The target is an iron-containing redox enzyme family protein from Actinomycetota; the sequence shown may be just one domain of it.

Target sequence: MPSRNNARVPSEISGSLSSARTRTSPRVLADDDSASGVRVRAPSERATRRDWPLLPWPRGPLSESVITALQGDPGTLGVTPSTEGVDALSDDDFTLALYLCYEVHYRGLTNPRWEWDPDLLTFRAQLEGAFEQRLRDEVVTGTTRFPFEVPSMLEEMISSTQGPSLSSYLLETGTLDQFREFCVHRSAYQLKEADPHTFAIPRLTGEAKAAMVEIQYDEYGSGDANLMHSKLFSDTLKALGLDPTYGSYVEVLPGVTLASVNLVSMFALHRRWRAALVGHLAVFEMTSVTPMIRYSRALERFDIGLDGRHFFDVHAMVDERHALIARDRLVGGLIRAEPELGADLLFGAAALLMLEQRFATHLLSAWADEKSSLVPWEMSVS

The binding site consists mostly of loops, with parts of several helices. Against it sits a 64-residue minibinder made of two helices joined by a loop.

Starting binder: SREARIAQLKAEIAETKRQIAENQRAEKATPKGDFLEQAKIRKRLRELGFFLLDLRKELKEAEA

Computed backbone of the complex, before any changes:
Amino acid sequence: MPSRNNARVPSEISGSLSSARTRTSPRVLADDDSASGVRVRAPSERATRRDWPLLPWPRGPLSESVITALQGDPGTLGVTPSTEGVDALSDDDFTLALYLCYEVHYRGLTNPRWEWDPDLLTFRAQLEGAFEQRLRDEVVTGTTRFPFEVPSMLEEMISSTQGPSLSSYLLETGTLDQFREFCVHRSAYQLKEADPHTFAIPRLTGEAKAAMVEIQYDEYGSGDANLMHSKLFSDTLKALGLDPTYGSYVEVLPGVTLASVNLVSMFALHRRWRAALVGHLAVFEMTSVTPMIRYSRALERFDIGLDGRHFFDVHAMVDERHALIARDRLVGGLIRAEPELGADLLFGAAALLMLEQRFATHLLSAWADEKSSLVPWEMSVS
Amino acid sequence: SREARIAQLKAEIAETKRQIAENQRAEKATPKGDFLEQAKIRKRLRELGFFLLDLRKELKEAEA
């Protein structure tokens, strides 16, 4: 899937958190307060300097550390908990914490001066160390004798990958509610637009840079905001009776889903990972046609109209050309310019394929047990 | 007065807790396939939860 979604920052947190908290008049407010007539303030009546997006609720110590800091000013992140014993690919707290550390570089969850806060970046590096280690534990890629073999090794990796097919399931057996769950999972990625892969552009040269720009131009709607792939995915969400607002479902995304979003962000935000980011994009471009056709046909079976299917139909239409650009000019061009980066490129491709298999397994296992694939959301406020 | 501020904060905490409980019941009562309503209730719960945390911090400071 070449399409990326850059989430539009919601214009208001809860629609009214930006309201300055001026008390309009003295009032008596409280059923049980008979003495002095104490007025109870509402959340929307608190003074704020700006309307920043509403942060997700913490899931544990790691995400709590990030969330508590982001509610305040830059420089207020304190001592952070250990990541020892935490599975970086699946733990709900870890994956949310890392996700938030990346989000400050995209839609801006909070005060934009957090983006380069040294303490937040140090905590991100701690999380990234654990995440990279777990990726390397799961993914083994060999080096090639000759860099020119990288494109064919990538094709072999794709063709030899086995695992459950979400698109076949959703076409043949899946329910409308299961398709809604699938779209909820994908929303964190698809509403981010093509932005993560765009970070590669200033780090590539020549033919590879030009190829990346050509692919990303199409992802951004060829200059038409109404045809941006993130906009088309939001139309799918609307057609399914889902909230199209960026980030509205983060609360219920399991670690396996957030790990996939974290993968592309880690590759995007580090120059050393530029070839892995290329491998990541190339896999999506080279594998998307058949699944997109299946998703569109599944939606047709559910009587979803053309506006709700448009995202999938566009990808099915253009992906043969994008696959050739990705294989020959993007991958091939990168390896011709920087032949030493072949192992990194293959690692990025393999990591994506591995996480996609874990994602598909998670959804299909939950549905086989007649359960939701989403995290049961619970807000504890003792 | 200090005592009046503490009483106001305690009343606000109690009311906020009541609203959280009401919205938690509303979430449980919402059909599982109504993802849009579920998202609206979760957003409201986050607003109330962060407000409660702010109130507890203010109360602790006022009582110090």
């Amino acid at each position: 899937m070449p399409s990326r979604n850059n989430a539009r920052v919601p214009s208001e947190i809860s629609g009214s958190l930006s309201s300055a908290r001026t008390r309009t008049s003295p009032r008596v407010l409280a059923d049980d307060d008979s003495a002095s007539g104490v007025r109870v303030r509402a959340p929307s009546e608190r003074a704020t300097r700006r309307d920043w997006p509403l942060l997700p609720w913490p899931r544990g110590p790691l995400s709590e550390s990030v969330i508590t800091a982001l509610q305040g000013d830059p420089g207020t992140l304190g001592v952070t908990p250990s990541t020892e014993g935490v599975d970086a690919l699946s733990d709900d707290d870890f994956t949310l914490a890392l996700y938030l550390c990346y989000e400050v570089h995209y839609r801006g969850l909070t005060n934009p001066r957090w983006e380069w806060d040294p303490d937040l970046l140090t905590f991100r590096a701690q999380l990234e160390g654990a995440f990279e280690q777990r990726l390397r534990d799961e993914v083994v890629t060999g080096t090639t004798r000759f860099p020119f073999e990288v494109p064919s090794m990538l094709e072999e990796m794709i063709s030899s990958t086995q695992g459950p097919s979400l698109s076949s399931y959703l076409l043949e057996t899946g329910t409308l509610d299961q398709f809604r769950e699938f779209c909820v999972h994908r929303s964190a990625y698809q509403l981010k637009e093509a932005d993560p892969h765009t970070f590669a552009i200033p780090r590539l040269t020549g033919e590879a840079k030009a190829a990346m720009v050509e692919i990303q131009y199409d992802e951004y709607g060829s200059g038409d905001a109404n045809l941006m792939h993130s906009k088309l995915f939001s139309d799918t969400l609307k057609a399914l009776g889902l909230d199209p607002t960026y980030g509205s479902y983060v609360e219920v995304l399991p670690g396996v889903t957030l790990a996939s979003v974290n993968l592309v962000s880690m590759f995007a935000l580090h120059r050393r990972w530029r070839a892995a980011l290329v491998g990541h994009l190339a896999v999506f471009e080279m594998t998307s046609v058949t699944p997109m056709i299946r998703y569109s046909r599944a939606l047709e079976r559910f009587d979803i109209g053309l506006d709700g299917r448009h995202f999938f139909d566009v990808h099915a239409m253009v992906d043969e050309r994008h696959a050739l650009i990705a294989r020959d000019r993007l991958v091939g061009g990168l390896i011709r310019a920087e032949p030493e980066l072949g192992a990194d490129l293959l690692f990025g491709a393999a990591a994506l394929l591995m996480l996609e298999q874990r994602f598909a397994t998670h959804l299909l296992s939950a549905w086989a047990d007649e359960k939701s694939s989403l995290v049961p959301w619970e807000m504890s406020v003792s | 007065s200090r005592e009046a501020r503490i009483a106001q904060l305690k009343a606000e905490i109690a009311e906020t807790k009541r609203q959280i409980a009401e919205n938690q019941r509303a979430e449980k009562a919402t059909p599982k396939g109504d993802f849009l309503e579920q998202a609206k209730i979760r957003k409201r719960l986050r607003e109330l939860g962060f407000f409660l945390l702010d109130l507890r911090k203010e109360l602790k400071e006022a009582e110090a």

None of these binders has been made or assayed, so all structures and outcomes are computed. Each trial alters the current lead, the best design so far, beginning with this starting binder.

## Trial 1: Positions 33 and 50

Binder G33, in the loop, grazes target D177 and R180, while F50, in helix 2, packs against target L55, W57, I67 and Q71. What follows from G to K at position 33 together with F to Y at position 50?

Result: The pair scores above the start and becomes the current lead. K33 only brushes the target. Y50 packs against target L54, L55, W57 and Q71 and hydrogen-bonds to the backbone of L55 and P56. Its hydroxyl plausibly anchors the ring, but the pose also shifts, and neither substitution can be credited alone.

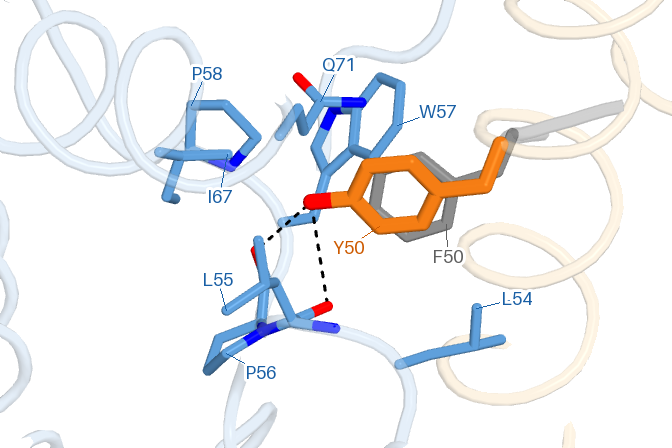
F to Y at position 50, with the old side chain gray, the new one orange and target residues, including L55, P56 and W57, blue. Only one of the repeated predictions is pictured each time, with dashes for its possible hydrogen bonds; a bond that most other predictions lack is treated as absent in the text.

## Trial 2: Position 50

Binder Y50 now lies against target residues L54 through W57 and Q71. How does G in its place, Y to G at position 50, fare?

Result: It scores far below the current lead, and no reliable pose emerges. Glycine removes both ring and hydroxyl and tends to loosen helices, so a main anchor is probably lost.

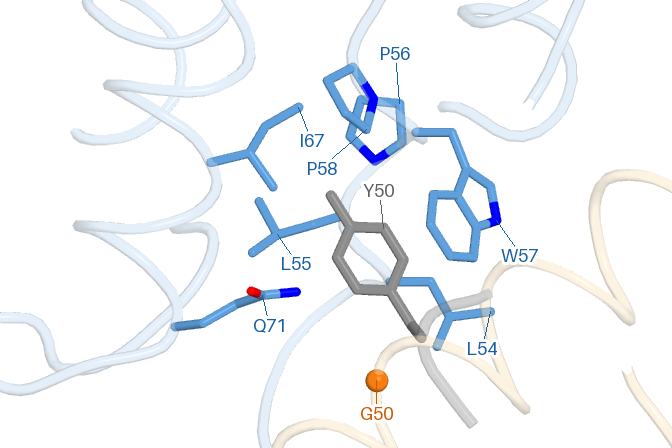
Y to G at position 50, beside target L55, P56, W57 and Q71.

## Trial 3: Position 51

Binder F51, in helix 2, rests against target A42, P43 and R46. What does F to Y at position 51 do?

Result: The score is about level, and F51 stays. Y51 still meets target P43 and R46, though not A42. Its hydroxyl gains no hydrogen bond to the target, suggesting that the shared ring does the work.

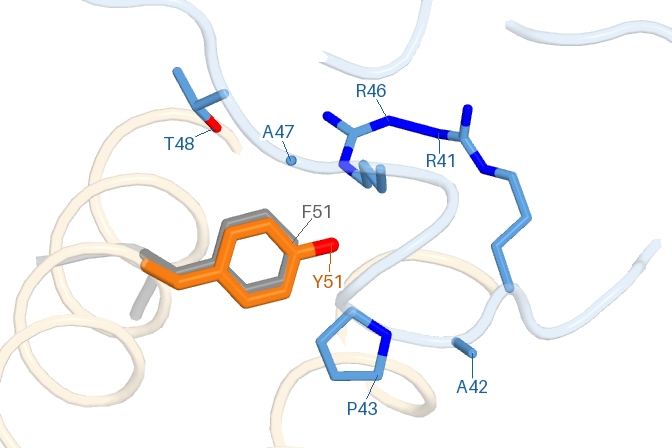
F to Y at position 51, near target A42, P43 and R46.

## Trial 4: Position 36

Early in helix 2, binder L36 touches target L242. Does L to M at position 36 change the prediction?

Result: Predicted binding is essentially unchanged, so L36 is kept. M36 touches the same leucine, and either hydrophobic side chain seems adequate. Elsewhere, binder E58 gains a salt bridge to target R41, while binder R46 stops packing against target E251.

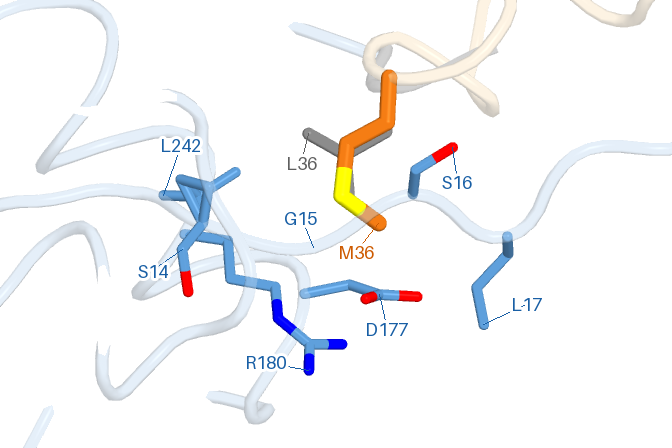
L to M at position 36, with target L17, R180 and L242.

## Trial 5: Position 35

The ring of binder F35, in helix 2, lies against target R180, E181 and L374. What comes of F to S at position 35?

Result: The variant underperforms heavily in silico and cannot be placed with confidence. Small, polar serine probably cannot cover the leucine and the carbon stretches of the charged side chains as a ring does.

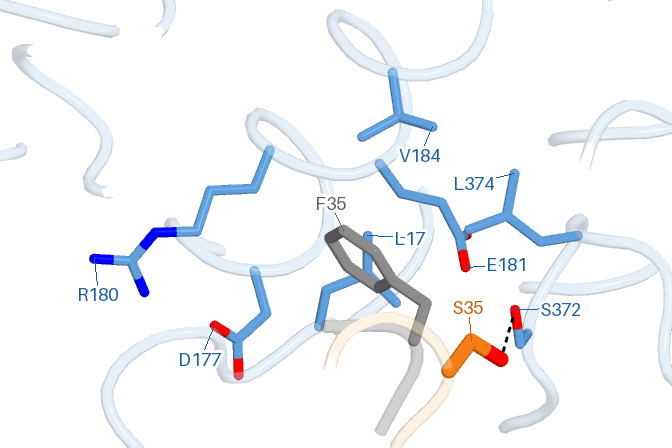
F to S at position 35, among target R180, E181, V184 and L374.

## Trial 6: Position 50

Binder Y50 combines packing against target W57 and its neighbors with hydrogen bonds to the target backbone. How does Y to H at position 50 compare?

Result: Histidine is far inferior by the score, with no dependable pose. Although aromatic and able to hydrogen-bond, it is shorter and more polar, which likely suits this largely hydrophobic patch poorly.

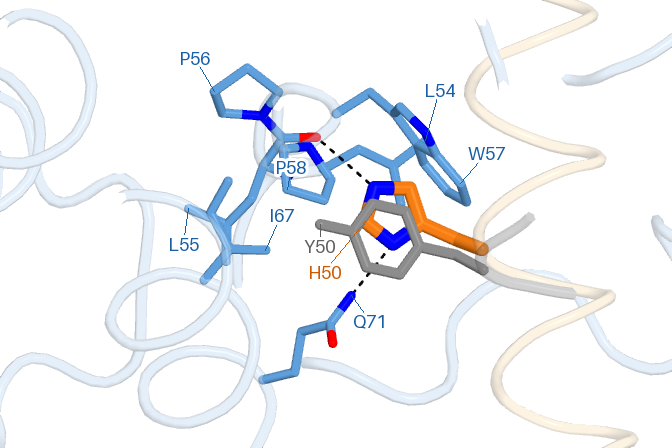
Y to H at position 50, next to target L55, P56, W57 and I67.

## Trial 7: Position 45

Midway along helix 2, binder L45 contacts target M379 and V381. What is the effect of L to W at position 45?

Result: The substitution is predicted to diminish binding sharply. There is no trustworthy pose to inspect, but tryptophan may be too bulky for a space that accommodates leucine.

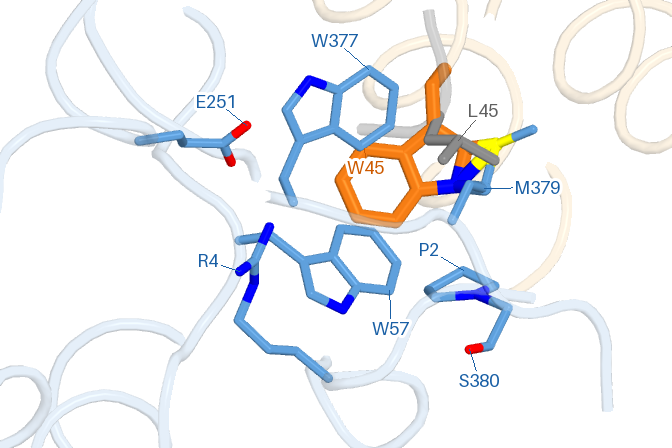
L to W at position 45, near target W57, W377 and M379.

## Trial 8: Position 50

The packing partners of binder Y50 are target L54, L55, W57 and Q71. What happens with Y to M at position 50?

Result: The design scores far below the current lead, which retains Y50. In a shifted pose, M50 touches target L55, W57, I67 and Q71, and its backbone hydrogen-bonds to Q71, but the bonds to L55 and P56 disappear. The starting phenylalanine also lacks those bonds, so the loss of a broad, rigid ring probably matters too.

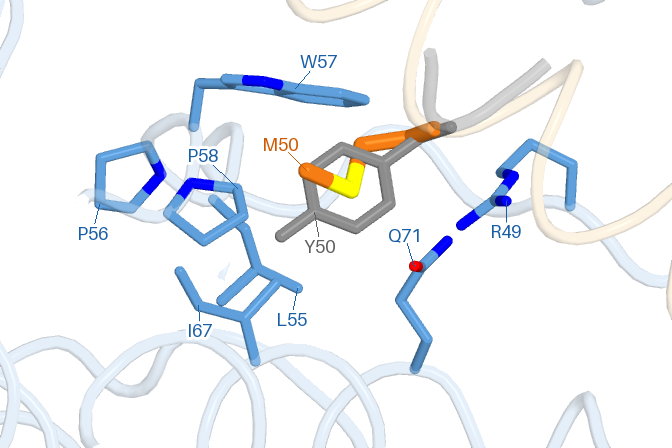
Y to M at position 50, with target L55, W57, I67 and Q71.

## Trial 9: Position 44

Binder R44, in helix 2, has no consistent contact with the target. What does R to Y at position 44 bring?

Result: It outperforms the current lead in silico and is carried forward. Y44 packs against target P26, R27 and V28 and hydrogen-bonds to the V28 backbone. Salt bridges also form from binder K43 to target D243 and from binder E58 to target R41. The ring and hydroxyl appear to recruit an additional stretch of the target.

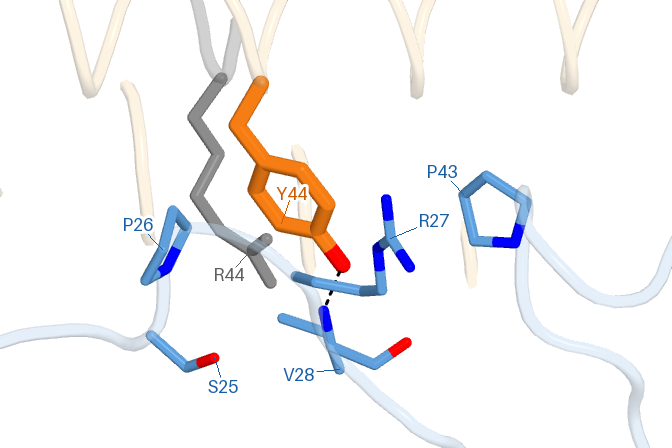
R to Y at position 44, beside target P26, R27 and V28.

## Trial 10: Positions 49 and 58

In helix 2, binder G49 lightly touches target W57 and V381, and binder E58 forms salt bridges with target R41 and R46. How does the design respond to G to Y at position 49 plus E to D at position 58?

Result: By the score it is greatly inferior, and its placement is uncertain. Tyrosine may crowd the interface, and the shorter aspartate may miss the arginines, but the two effects cannot be separated. Neither substitution is kept.

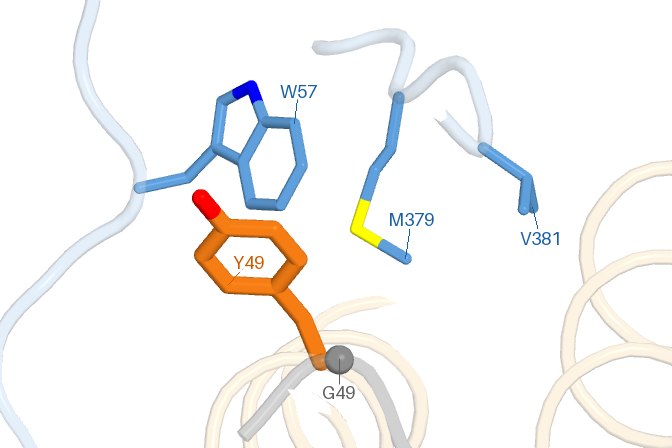
G to Y at position 49, facing target W57, M379 and V381.

## Trial 11: Positions 24 and 45

Binder Q24, in helix 1, hydrogen-bonds to the backbone of target V381, while binder L45 leans on target M379. What about Q to P at position 24 with L to E at position 45?

Result: Together they are predicted to diminish binding severely, leaving no credible pose. Proline can disrupt a helix and lacks glutamine's amide, while glutamate puts charge against a hydrophobic surface. Either or both could be responsible.

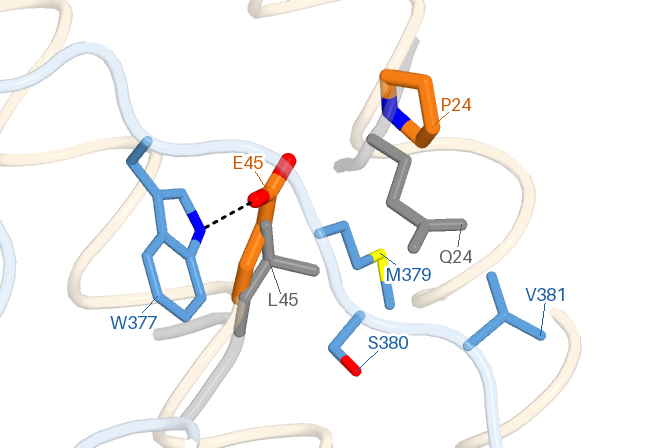
Q to P at position 24 and L to E at position 45, with target W377, M379 and V381.

## Trial 12: Position 27

Late in helix 1, binder E27 just reaches target M379. Where does E to Y at position 27 leave the design?

Result: The substitution is predicted to boost binding, giving a new current lead. Y27 packs against target W377, and an aromatic ring likely suits that surface better than a carboxylate. The pose shifts: binder I20 and Q24 engage target M379 and binder K33 meets target D177, while Q24 gives up its bond to target V381 and binder R42 loses some contact with target E251.

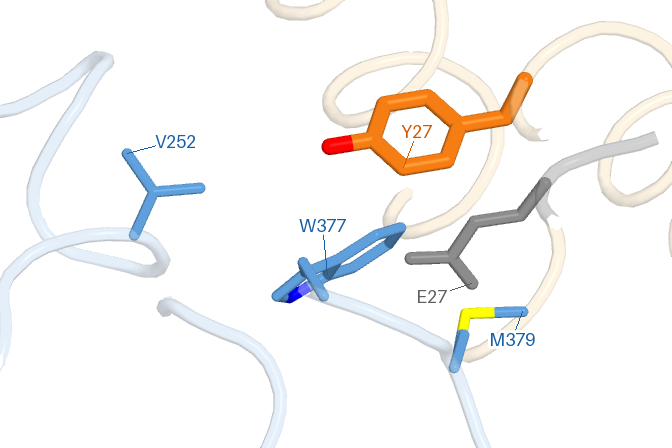
E to Y at position 27, near target V252, W377 and M379.

## Trial 13: Position 12

Binder E12, in helix 1, packs against target V40 and R41, forming a salt bridge with R41 and a hydrogen bond to its backbone. What does E to V at position 12 do?

Result: The two designs score about the same, and E12 remains. The pose moves, V12 meets target A30, and binder Q8 and E15 lose contacts with target V38 through V40. New packing, including binder L52 against target V381, may compensate.

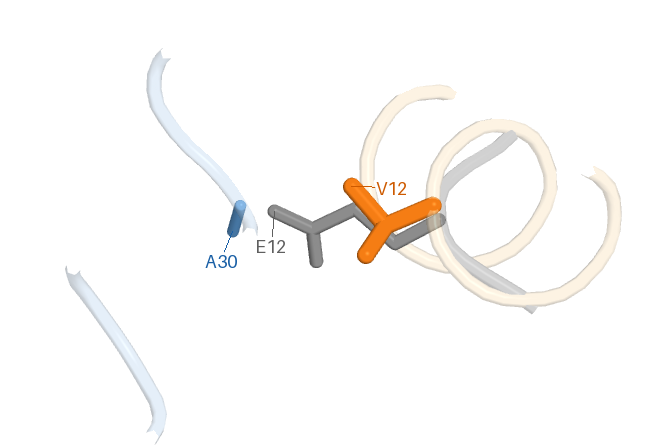
V replacing E at position 12, near target A30, with the old binder laid onto the new pose.

## Trial 14: Position 12

Binder E12 still holds its contacts with target V40 and R41. How does E to D at position 12 turn out?

Result: It roughly ties the current lead in silico and is not adopted. The pose shifts, and D12 has no stable target partner. The contacts do not explain the tie, though both substitutions here suggest that E12's interactions are dispensable.

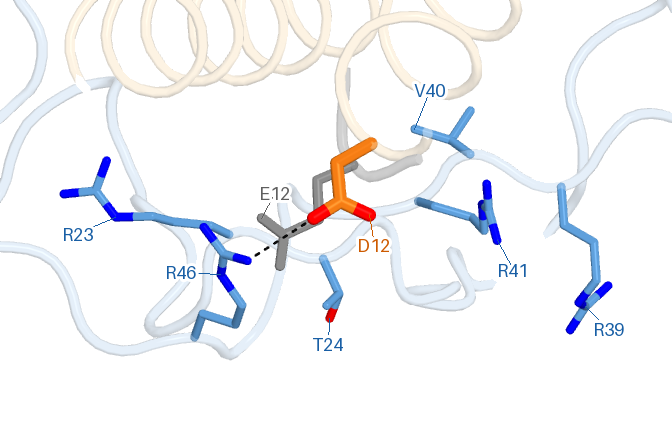
E to D at position 12, with target R39, V40 and R41.

## Trial 15: Position 49

Binder G49 now sits in faint contact with target W57 and M379. What is the outcome of G to I at position 49?

Result: Isoleucine underperforms glycine by a wide margin in silico. I49 packs against target W57, M379 and V381, and binder Q24 gains packing with M379, but binder I20 loses M379 and binder L53 loses W57. The added bulk probably props the surfaces apart, which would also fit the earlier tyrosine variant.

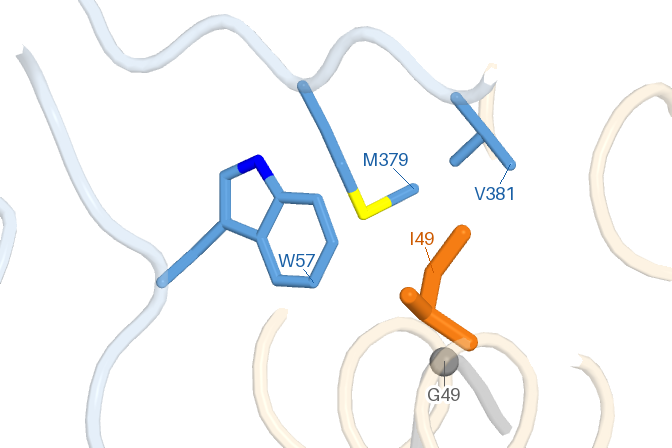
G to I at position 49, against target W57, M379 and V381.

## What the target favors

The best design comes from trial 12 and scores far above the start. It carries E to Y at position 27, G to K at position 33, R to Y at position 44 and F to Y at position 50.

Final binder: SREARIAQLKAEIAETKRQIAENQRAYKATPKKDFLEQAKIRKYLRELGYFLLDLRKELKEAEA

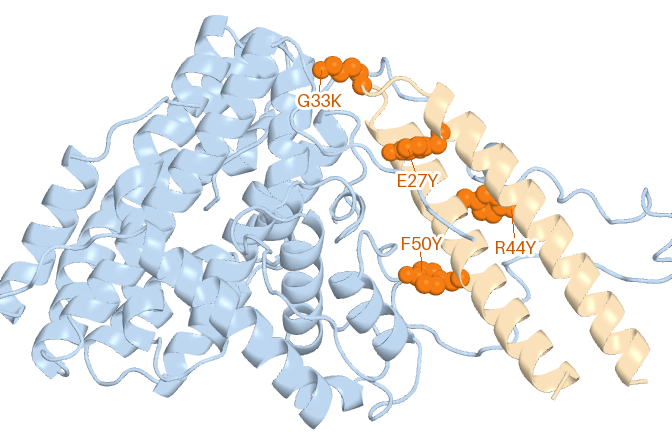
The whole final complex, with the target pale blue, the binder pale orange and side chains that differ from the start as orange spheres.

The predictions favor an interface carried mainly by binder helix 2. Position 50 calls for a six-membered aromatic ring beside target L55 and W57, with tyrosine also bonding to the backbone. Position 35 favors phenylalanine over serine against target R180, E181 and L374, and position 45 a moderately sized hydrophobic residue near target M379. Position 49 does best as glycine. Binder R42 and R46 form salt bridges with target E251, though no trial tests them.

Tyrosine is also favored at binder position 27, against target W377, and at position 44, although Y44's contacts are not among those of the final modelled interface. Positions 12, 36 and 51 tolerate the substitutions tried, and K33's own contribution is unresolved.

The predictions argue against giving up the six-membered rings at positions 35 and 50 or adding bulk at 45 and 49. Proline at 24 with glutamate at 45 is also disfavored, on evidence from the pair alone.